Sequence changes in an antibody Fv against ribosomal protein bS16

The target was the bacterial small ribosomal subunit protein bS16.

Target sequence (residues cited without a prefix): MVRIRLTRAGAKKRPFYRVIVTDSRRPREGQFLDILGIYDPMQEPALVRIDPERAALWLGRGAQLSDTVKSLFSKVGITRTPSSPPKEQEGEQPFGREIHR

Starting Fv (heavy chain H: and light chain L:, each numbered sequentially): VH: QVQLQETGGGLVQPGASMKLSCKASGFTFEFYDIYWVRQRPGQGLEWVAWIIPYNGQNDYNDKVKGRATITRDTSSNTAYLQMSSLTSEDTAVYYCARFSGPGFYWGQGTTVTVSS VL: DIVLTQTPLTLPVSPGQRATISCRASQSLFKYGQNYLQWYQQKPGQPPKLLVYWASNLESGVPARFSGSGSGTDFTLTIHPVEPEDFATYFCQQSLQTPRTFGGGTKLEIK

Folding the sequences together gives this model.
């Protein structure tokens, strides 16, 4: 079973999280099938940056979400759509700051 | 389509400095750990330094601490390794590598030769 | 740092035979139900190529004649049958903890 969860990264004083895809067992930090994004609660506002195409792919494969990831996906408008992967054509994809509604 | 392209290798004299570059494409650069890994002639692979491009956090192999600096420029998706006080023991192929969960994705490598 | 010791350093085999390469870790790589060990193939002038991840999972596109096994501290890469294109150097690598470290390598040579 595949799970999407947060794993802590960064320095002790400056932590952030990676949104990772894992096996149902709980590997140590940095042990993952894929990285979907970054969550940095120390920014104001908190930064949530998630690759929507890759997130949709894993959701379509039946990935289970931790409660925190469910909340983050909801905040950025990612919903479970098991049959429709994102469009392949790449528009301009900002590298950096978050995009909010 | 993940690509890592190393440049900056060549022949250098003992005691000199070098700066290697690794340009990344085909993935979101800030999401992954970037390593410099070297291979001396006829020998195995040895990590040199790693960096987290999102925030610049890094670390170094004890063998190069004090004379190595790893940096990145997220606007150009490029990681750098600068080393000073080079000796013949630094002669190697230097690989840039991305850690991708189960393993490393490697660049082509750039050769540094430190000779008299 | 976790030290990985590979044996043998050089392995002469004939095409069609079985090659067996060992990797021993200085501490167990088994945690959370996984063994955090990878195998790579490297040909002269080329970067390493991932063959096996998490001890026994074959990377996409790698021929079925490659297989990995083992658990804890003792791991094995097996090639059967050896093909002419398989003569190369093989490395193990651990991903249990930072820094990720490598074995010293095993050169597979034609006998």
């Amino acid at each position: 079973m595949v799970r999407i969860r947060l794993t802590r990264a960064g320095a002790k004083k400056r932590p952030f999280y990676r949104v990772i895809v894992t096996d149902s067992r709980r590997p140590r930090e940095g042990q993952f099938l894929d990285i979907l994004g970054i969550y940095d609660p120390m920014q104001e506002p908190a930064l949530v940056r998630i690759d929507p195409e890759r997130a949709a792919l894993w959701l379509g494969r039946g990935a289970q979400l931790s409660d925190t990831v469910k909340s983050l996906f909801s905040k950025v408008g990612i919903t479970r759509t098991p049959s429709s992967p994102p469009k392949e054509q790449e528009g301009e994809q900002p590298f950096g700051r978050e995009i909010h509604r | 389509q993940v690509q890592l392209q190393e440049t900056g290798g060549g022949l250098v004299q003992p005691g000199a400095s070098m700066k290697l570059s690794c340009k990344a494409s085909g993935f979101t650069f800030e999401f992954y750990d970037i390593y410099w890994v070297r291979q001396r002639p006829g020998q195995g692979l040895e990590w040199v330094a790693w960096i987290i491009p999102y925030n610049g956090q890094n670390d170094y192999n004890d063998k190069v601490k004090g004379r190595a600096t790893i940096t990145r420029d997220t606007s150009s998706n490029t990681a750098y390794l600068q080393m000073s006080s080079l000796t013949s023991e630094d002669t190697a192929v230097y690989y840039c590598a991305r850690f991708s969960g189960p393993g490393f994705y490697w660049g082509q490598g750039t050769t540094v030769t430190v000779s008299s | 740092d976790i030290v990985l010791t590979q044996t043998p350093l050089t392995l002469p085999v004939s095409p069609g035979q079985r090659a067996t390469i060992s990797c021993r870790a200085s501490q167990s790589l088994f945690k959370y139900g996984q063994n955090y060990l990878q195998w790579y193939q490297q040909k002269p002038g080329q970067p390493p190529k991932l063959l096996v991840y998490w001890a026994s999972n074959l990377e996409s596109g790698v021929p079925a004649r490659f297989s990995g096994s083992g658990s804890g501290t003792d791991f094995t890469l097996t090639i059967h049958p050896v093909e002419p294109e398989d003569f190369a150097t093989y490395f193990c690598q651990q991903s249990l903890q930072t820094p990720r470290t490598f074995g010293g390598g095993t050169k597979l040579e034609i006998k």

All structures and binding outcomes below were predicted computationally, and none was measured in an experiment.

(1) The mutant H:F31I/H:G101L/L:Y32H was predicted to bind more weakly than the starting Fv, which remained the parent sequence. In the parent, H:F31 in CDR-H1 lay against L36, G37, I38 and R49 and hydrogen-bonded through its backbone to R18. H:G101 in CDR-H3 grazed Q31 and F32, and L:Y32 in CDR-L1 rested on R26 and P27. The mutant could not be placed reliably on the target, and the effects of its three changes could not be separated.

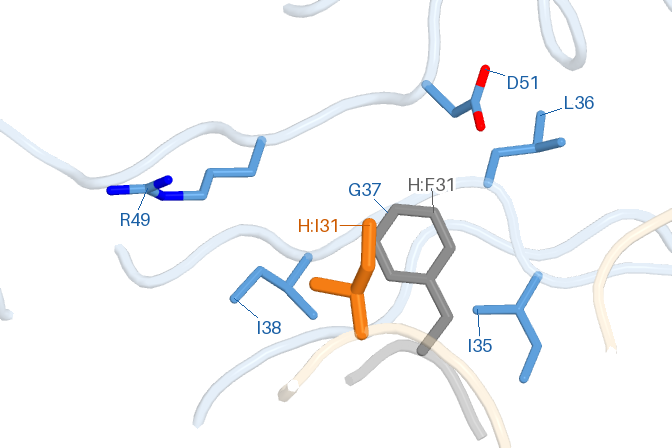
H:F31I beside target residues I35 to I38, R49 and D51, with the old side chain in gray, the new one in orange and target residues in blue. Here and below, any dashes link polar atoms that lie close in one sampled model; some don't hold up in repeat predictions, and the text doesn't count them.

(2) H:G101M was predicted to weaken binding and was dropped. No dependable complex emerged, suggesting that a long side chain fitted poorly where glycine had approached Q31 and F32.

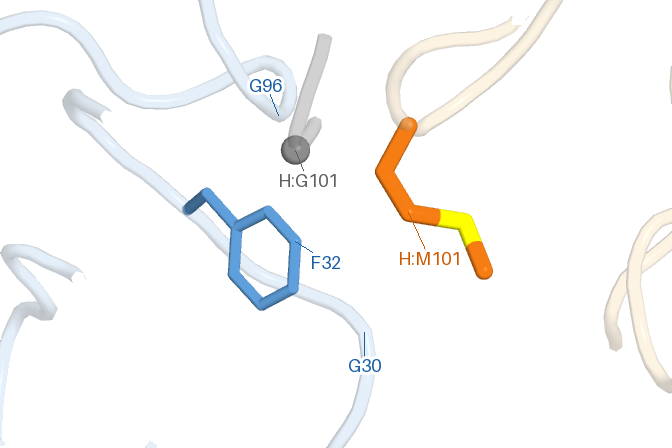
H:G101M with target residues G30, F32 and G96.

(3) L:L96P, in CDR-L3, was predicted to be neutral. Proline, like leucine, only brushed Q31, although the binder shifted and H:E30 lost its packing against I38. The leucine side chain apparently contributed little, and the parent sequence was retained.

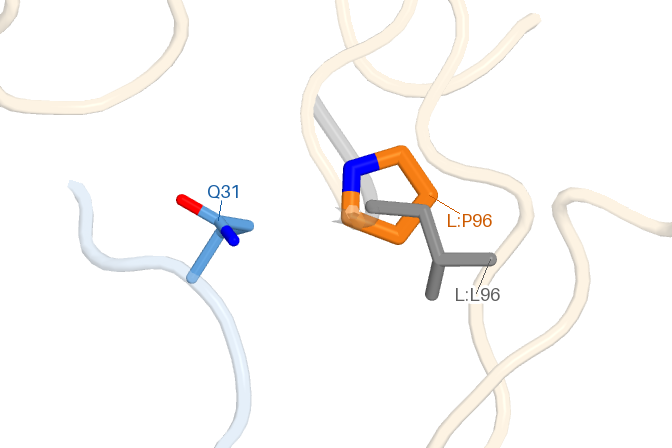
L:L96P near target Q31, with the old binder superimposed on the new pose.

(4) L:L96E was predicted to strengthen binding greatly, and this mutant became the parent sequence. A marginal contact with Q31 gave way to a hydrogen bond from the glutamate's backbone. As the binder moved, H:Y54 gained packing against L47 and H:F99 against G30, while H:E30 left I38 and H:D33 came near the like-charged E29. Because the new bond did not use the carboxylate, the benefit may have come from the altered overall fit.

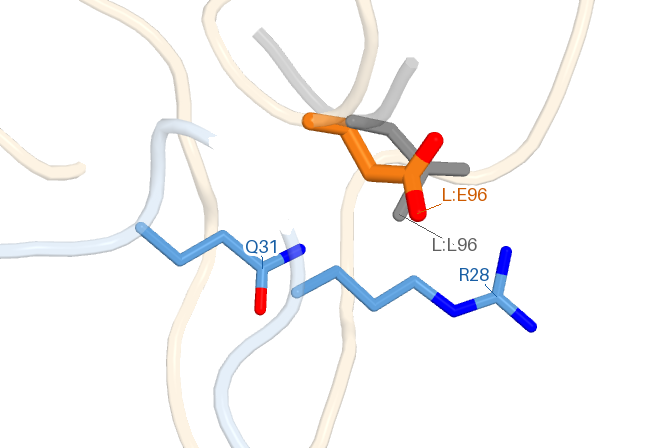
L:L96E with target residues R28 and Q31.

(5) H:Y54F, in CDR-H2, was strongly disfavored by the calculation and was discarded. The tyrosine had contacted F16, I38, D40 and L47 and hydrogen-bonded to D40, whereas phenylalanine gave no credible binding mode. Only the hydroxyl had been removed, which pointed to its bond with the acidic D40 as an anchor.

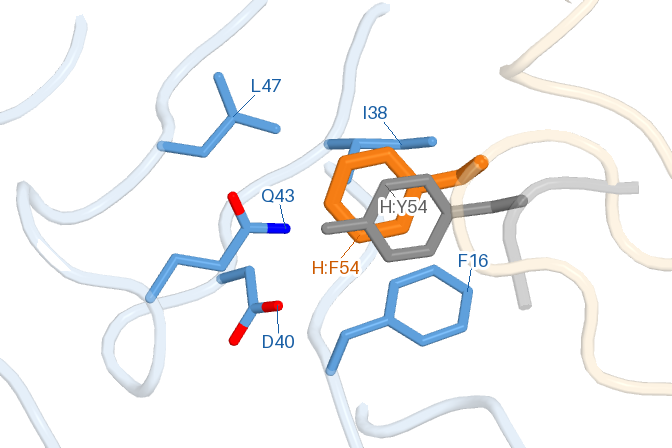
H:Y54F among target residues F16, I38, D40, Q43 and L47.

(6) H:F31W was predicted to be highly deleterious and was not kept. Phenylalanine had fitted against the L36 to I38 strand segment and R49, but tryptophan left the binder's position uncertain. The larger ring was probably too bulky for this surface.

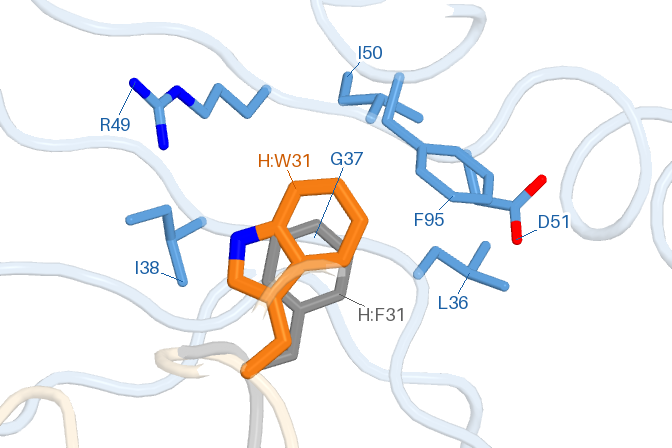
H:F31W with target residues including L36 to I38, R49 and F95.

(7) The H:G101S mutant was predicted to bind much more weakly, so the parent sequence stood. Glycine had skimmed F32, L33 and D34, while serine packed against F32. The binder shifted, bringing H:F31 onto I35 and H:D33 away from E29, but H:F99 lost its contacts with G30 and F32. That loss of aromatic packing may have outweighed the gains.

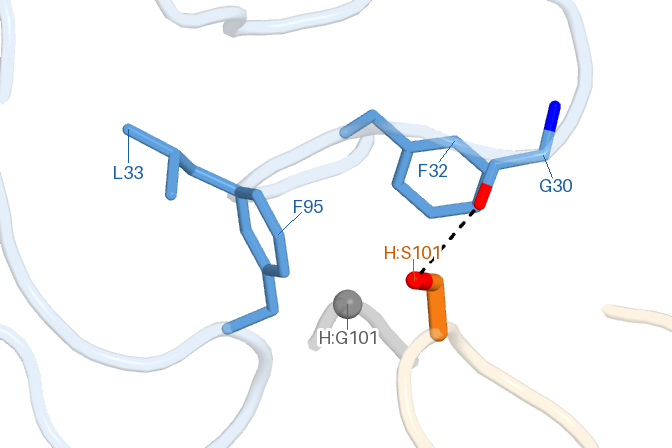
H:G101S with target residues G30, F32, L33 and F95.

(8) H:G101S/L:F30Y/L:Y32D was predicted to be harmful and was set aside. Serine again met F32, and H:F99 again lost G30 and F32. Neither residue at L:30 made a persistent contact, and aspartate at L:32 gave up the tyrosine's packing against R26. In the shifted complex H:Q57 gained a hydrogen bond to the R14 backbone, which may have softened the penalty relative to H:G101S alone.

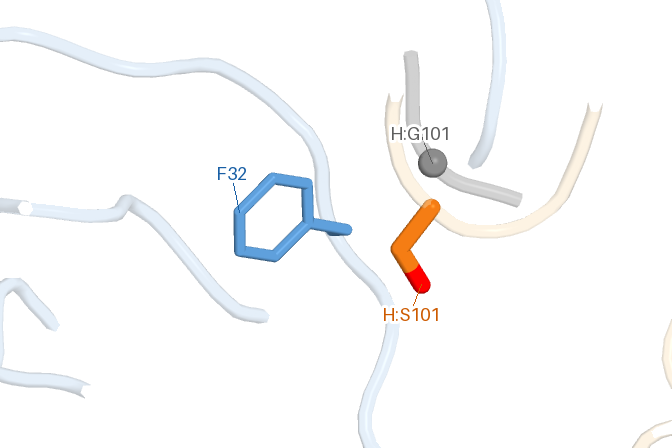
H:G101S beside target F32, with the old binder superimposed on the new pose.

(9) H:Q57F/H:P102I/L:Y36N was predicted to weaken binding severely and was rejected. H:Q57 had touched G10 and hydrogen-bonded to the A11 backbone, H:P102 had lain at the edge of F32 and L33, and L:Y36 had leaned on Q31. Phenylalanine lacks glutamine's hydrogen-bonding amide and asparagine lacks tyrosine's reach, but without a reliable mutant complex the cause remained unresolved.

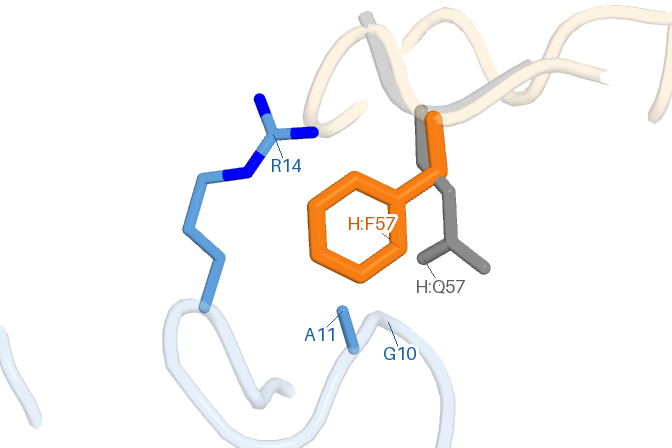
H:Q57F near target G10, A11 and R14, with the mutant overlaid on the parent's pose.

(10) H:F99V/H:S100A/H:G101S was predicted to be beneficial, and all three CDR-H3 changes entered the parent sequence. Valine surrendered the phenylalanine's packing against G30 and F32 and only grazed E98, while alanine, like the serine it replaced, made little contact. In place of glycine's faint contacts, H:S101 packed against F32 and hydrogen-bonded to the backbones of G30, F32 and G96, and its own backbone bonded to E98. The accompanying shift brought H:V2 onto H100 in the target's tail, H:F31 onto I35 and H:Y32 onto F32, and separated H:D33 from E29. It cost the bond from L:Q34 to D23 and the packing of L:W54 against F32. Since H:G101S alone had been strongly disfavored, its smaller neighbors plausibly allowed the serine to reach the target backbone.

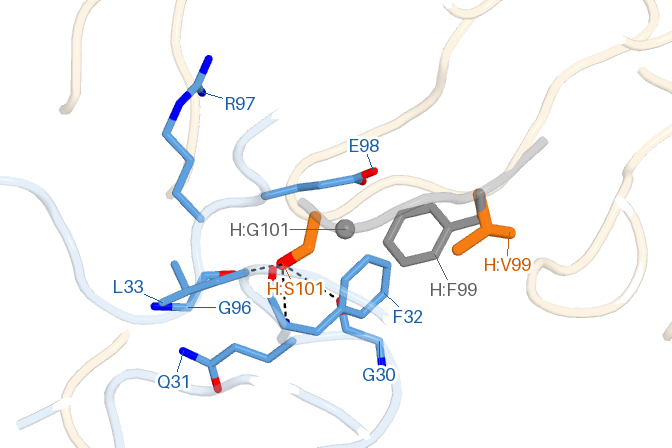
H:G101S and H:F99V with target segments G30 to L33 and G96 to E98.

(11) The calculation heavily disfavored H:Y32F/H:Y54N/L:Y53Q, which was not carried forward. In the parent, H:Y32 contacted F32 and I35, H:Y54 occupied its site around D40, and the framework residue L:Y53 lay against P94 and R97. The mutant had no well-defined placement. Loss of H:Y54 was a likely contributor given mutant 5, although the other changes could also have mattered.

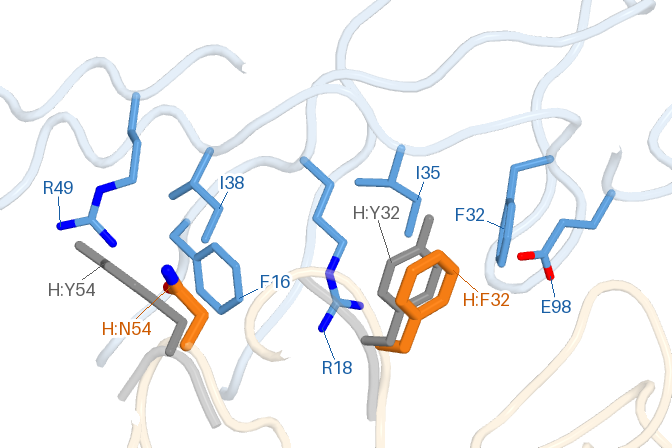
H:Y54N and H:Y32F near target residues including F16, F32, I35 and I38, with the mutant overlaid on the parent's pose.

(12) H:I52Y/H:S101D/L:Y36K was predicted to be very harmful, leaving the parent sequence unchanged. H:I52 had rested on F16, H:S101 had bonded to the target backbone, and L:Y36 had both packed against and hydrogen-bonded to Q31. No trustworthy complex was obtained. One possible cause was that a carboxylate cannot donate hydrogen bonds as the serine hydroxyl does, but no change was isolated.

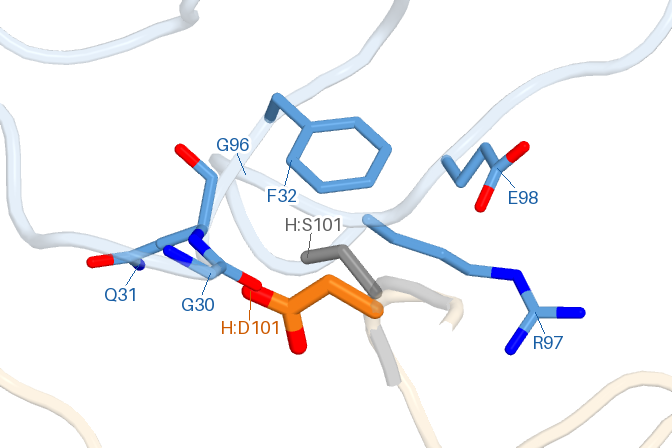
H:S101D near target G30 to F32 and G96 to E98, with the mutant overlaid on the parent's pose.

(13) The CDR-H2 mutant H:I52L was predicted to bind far more weakly and was dropped. Isoleucine had packed against F16, whereas leucine yielded no convincing complex. The two are alike in size and hydrophobicity, so the β-branched shape probably mattered, either for meeting F16 or for supporting the loop.

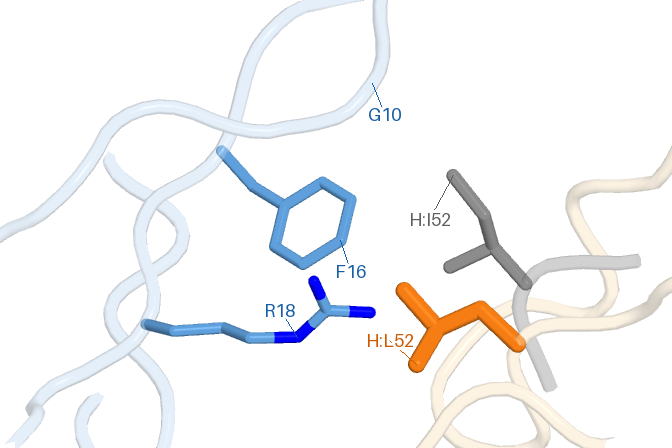
H:I52L with target residues G10, F16 and R18.

(14) H:F31L/H:Y32G/H:S101R was predicted to be strongly deleterious and was discarded. It removed two rings that together had covered F32 and I35 to I38, and put a long cationic side chain in the serine's hydrogen-bonded site. Any of these changes could have explained why the binder was no longer placed with confidence.

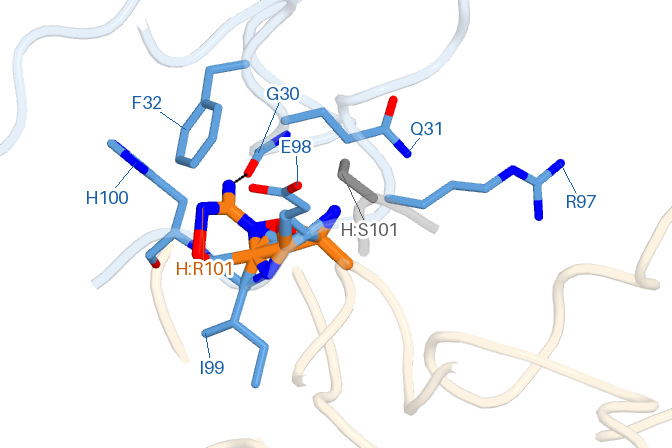
H:S101R with target segments G30 to F32 and R97 to H100.

(15) L:Y32D/L:E96L was predicted to strengthen binding and was adopted. Tyrosine at L:32 had packed against R28, whereas aspartate hydrogen-bonded to it through the binder's backbone, and L:Q34 gained packing against the same arginine. L:E96 had by then no persistent target contact, and neither did the restored leucine. A negative charge near R28 was a plausible advantage, but the two changes were not tested separately in this parent.

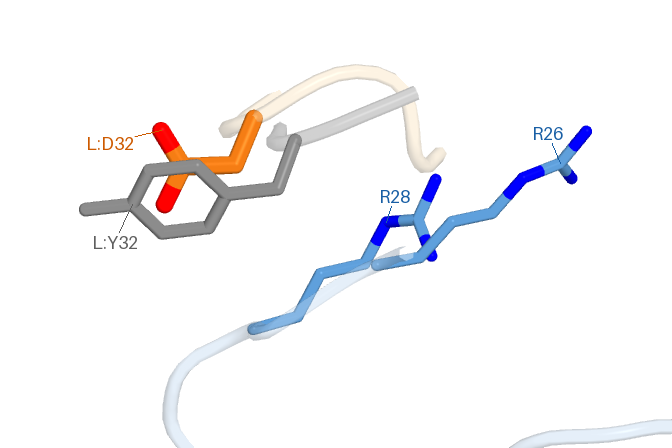
L:Y32D with target residues R26 and R28.

Mutant 15 was the best design overall, with a confidently modelled interface, and was predicted to bind far more tightly than the starting Fv. Its net changes were H:F99V/H:S100A/H:G101S/L:Y32D.

Final sequence: VH: QVQLQETGGGLVQPGASMKLSCKASGFTFEFYDIYWVRQRPGQGLEWVAWIIPYNGQNDYNDKVKGRATITRDTSSNTAYLQMSSLTSEDTAVYYCARVASPGFYWGQGTTVTVSS VL: DIVLTQTPLTLPVSPGQRATISCRASQSLFKDGQNYLQWYQQKPGQPPKLLVYWASNLESGVPARFSGSGSGTDFTLTIHPVEPEDFATYFCQQSLQTPRTFGGGTKLEIK

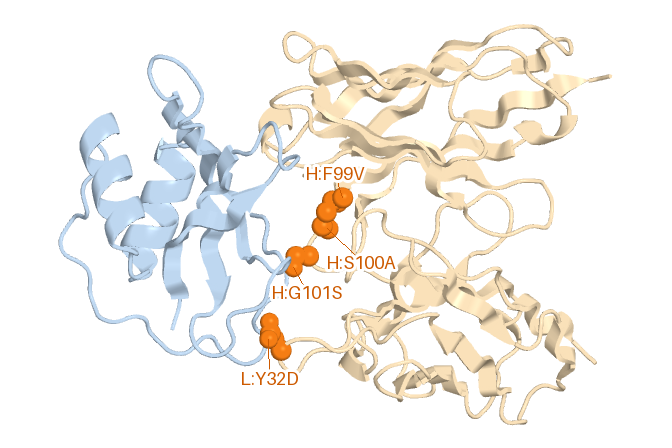
The final complex, with the target in pale blue, the binder in pale orange and side chains that differ from the start as orange spheres.

On the strands of bS16, the predictions favored precisely shaped hydrophobic side chains: phenylalanine at H:31 against I35 to I38, isoleucine at H:52 against F16, and tyrosine at H:54, whose ring met F16, I38 and L47 while its hydroxyl bonded to D40. Even the conservative changes H:F31W, H:I52L and H:Y54F were strongly disfavored. Around this core, H:Y32 covered F32 and I35, H:Q57 bonded to the backbones of A11 and R14, and L:Y36 held Q31, although these were changed only in combinations. H:E30 and H:D33, which were never varied, formed salt bridges with R49 and R18, respectively.

Between the target's F32 loop and its tail, the predictions favored a small hydrogen-bonding serine at H:101, but only alongside H:V99 and H:A100. Every mutant with a large or charged residue at H:101 was disfavored, as was serine there with H:F99 retained. In the final model, L:Y53, L:W54 and H:P102 packed against R97 in the tail, with salt bridges from L:E59 to R97 and from H:R98 to E98. Aspartate at L:32, beside R28, was favored in the company of the remodelled CDR-H3 and L:L96, a setting in which the once helpful glutamate at L:96 appeared dispensable.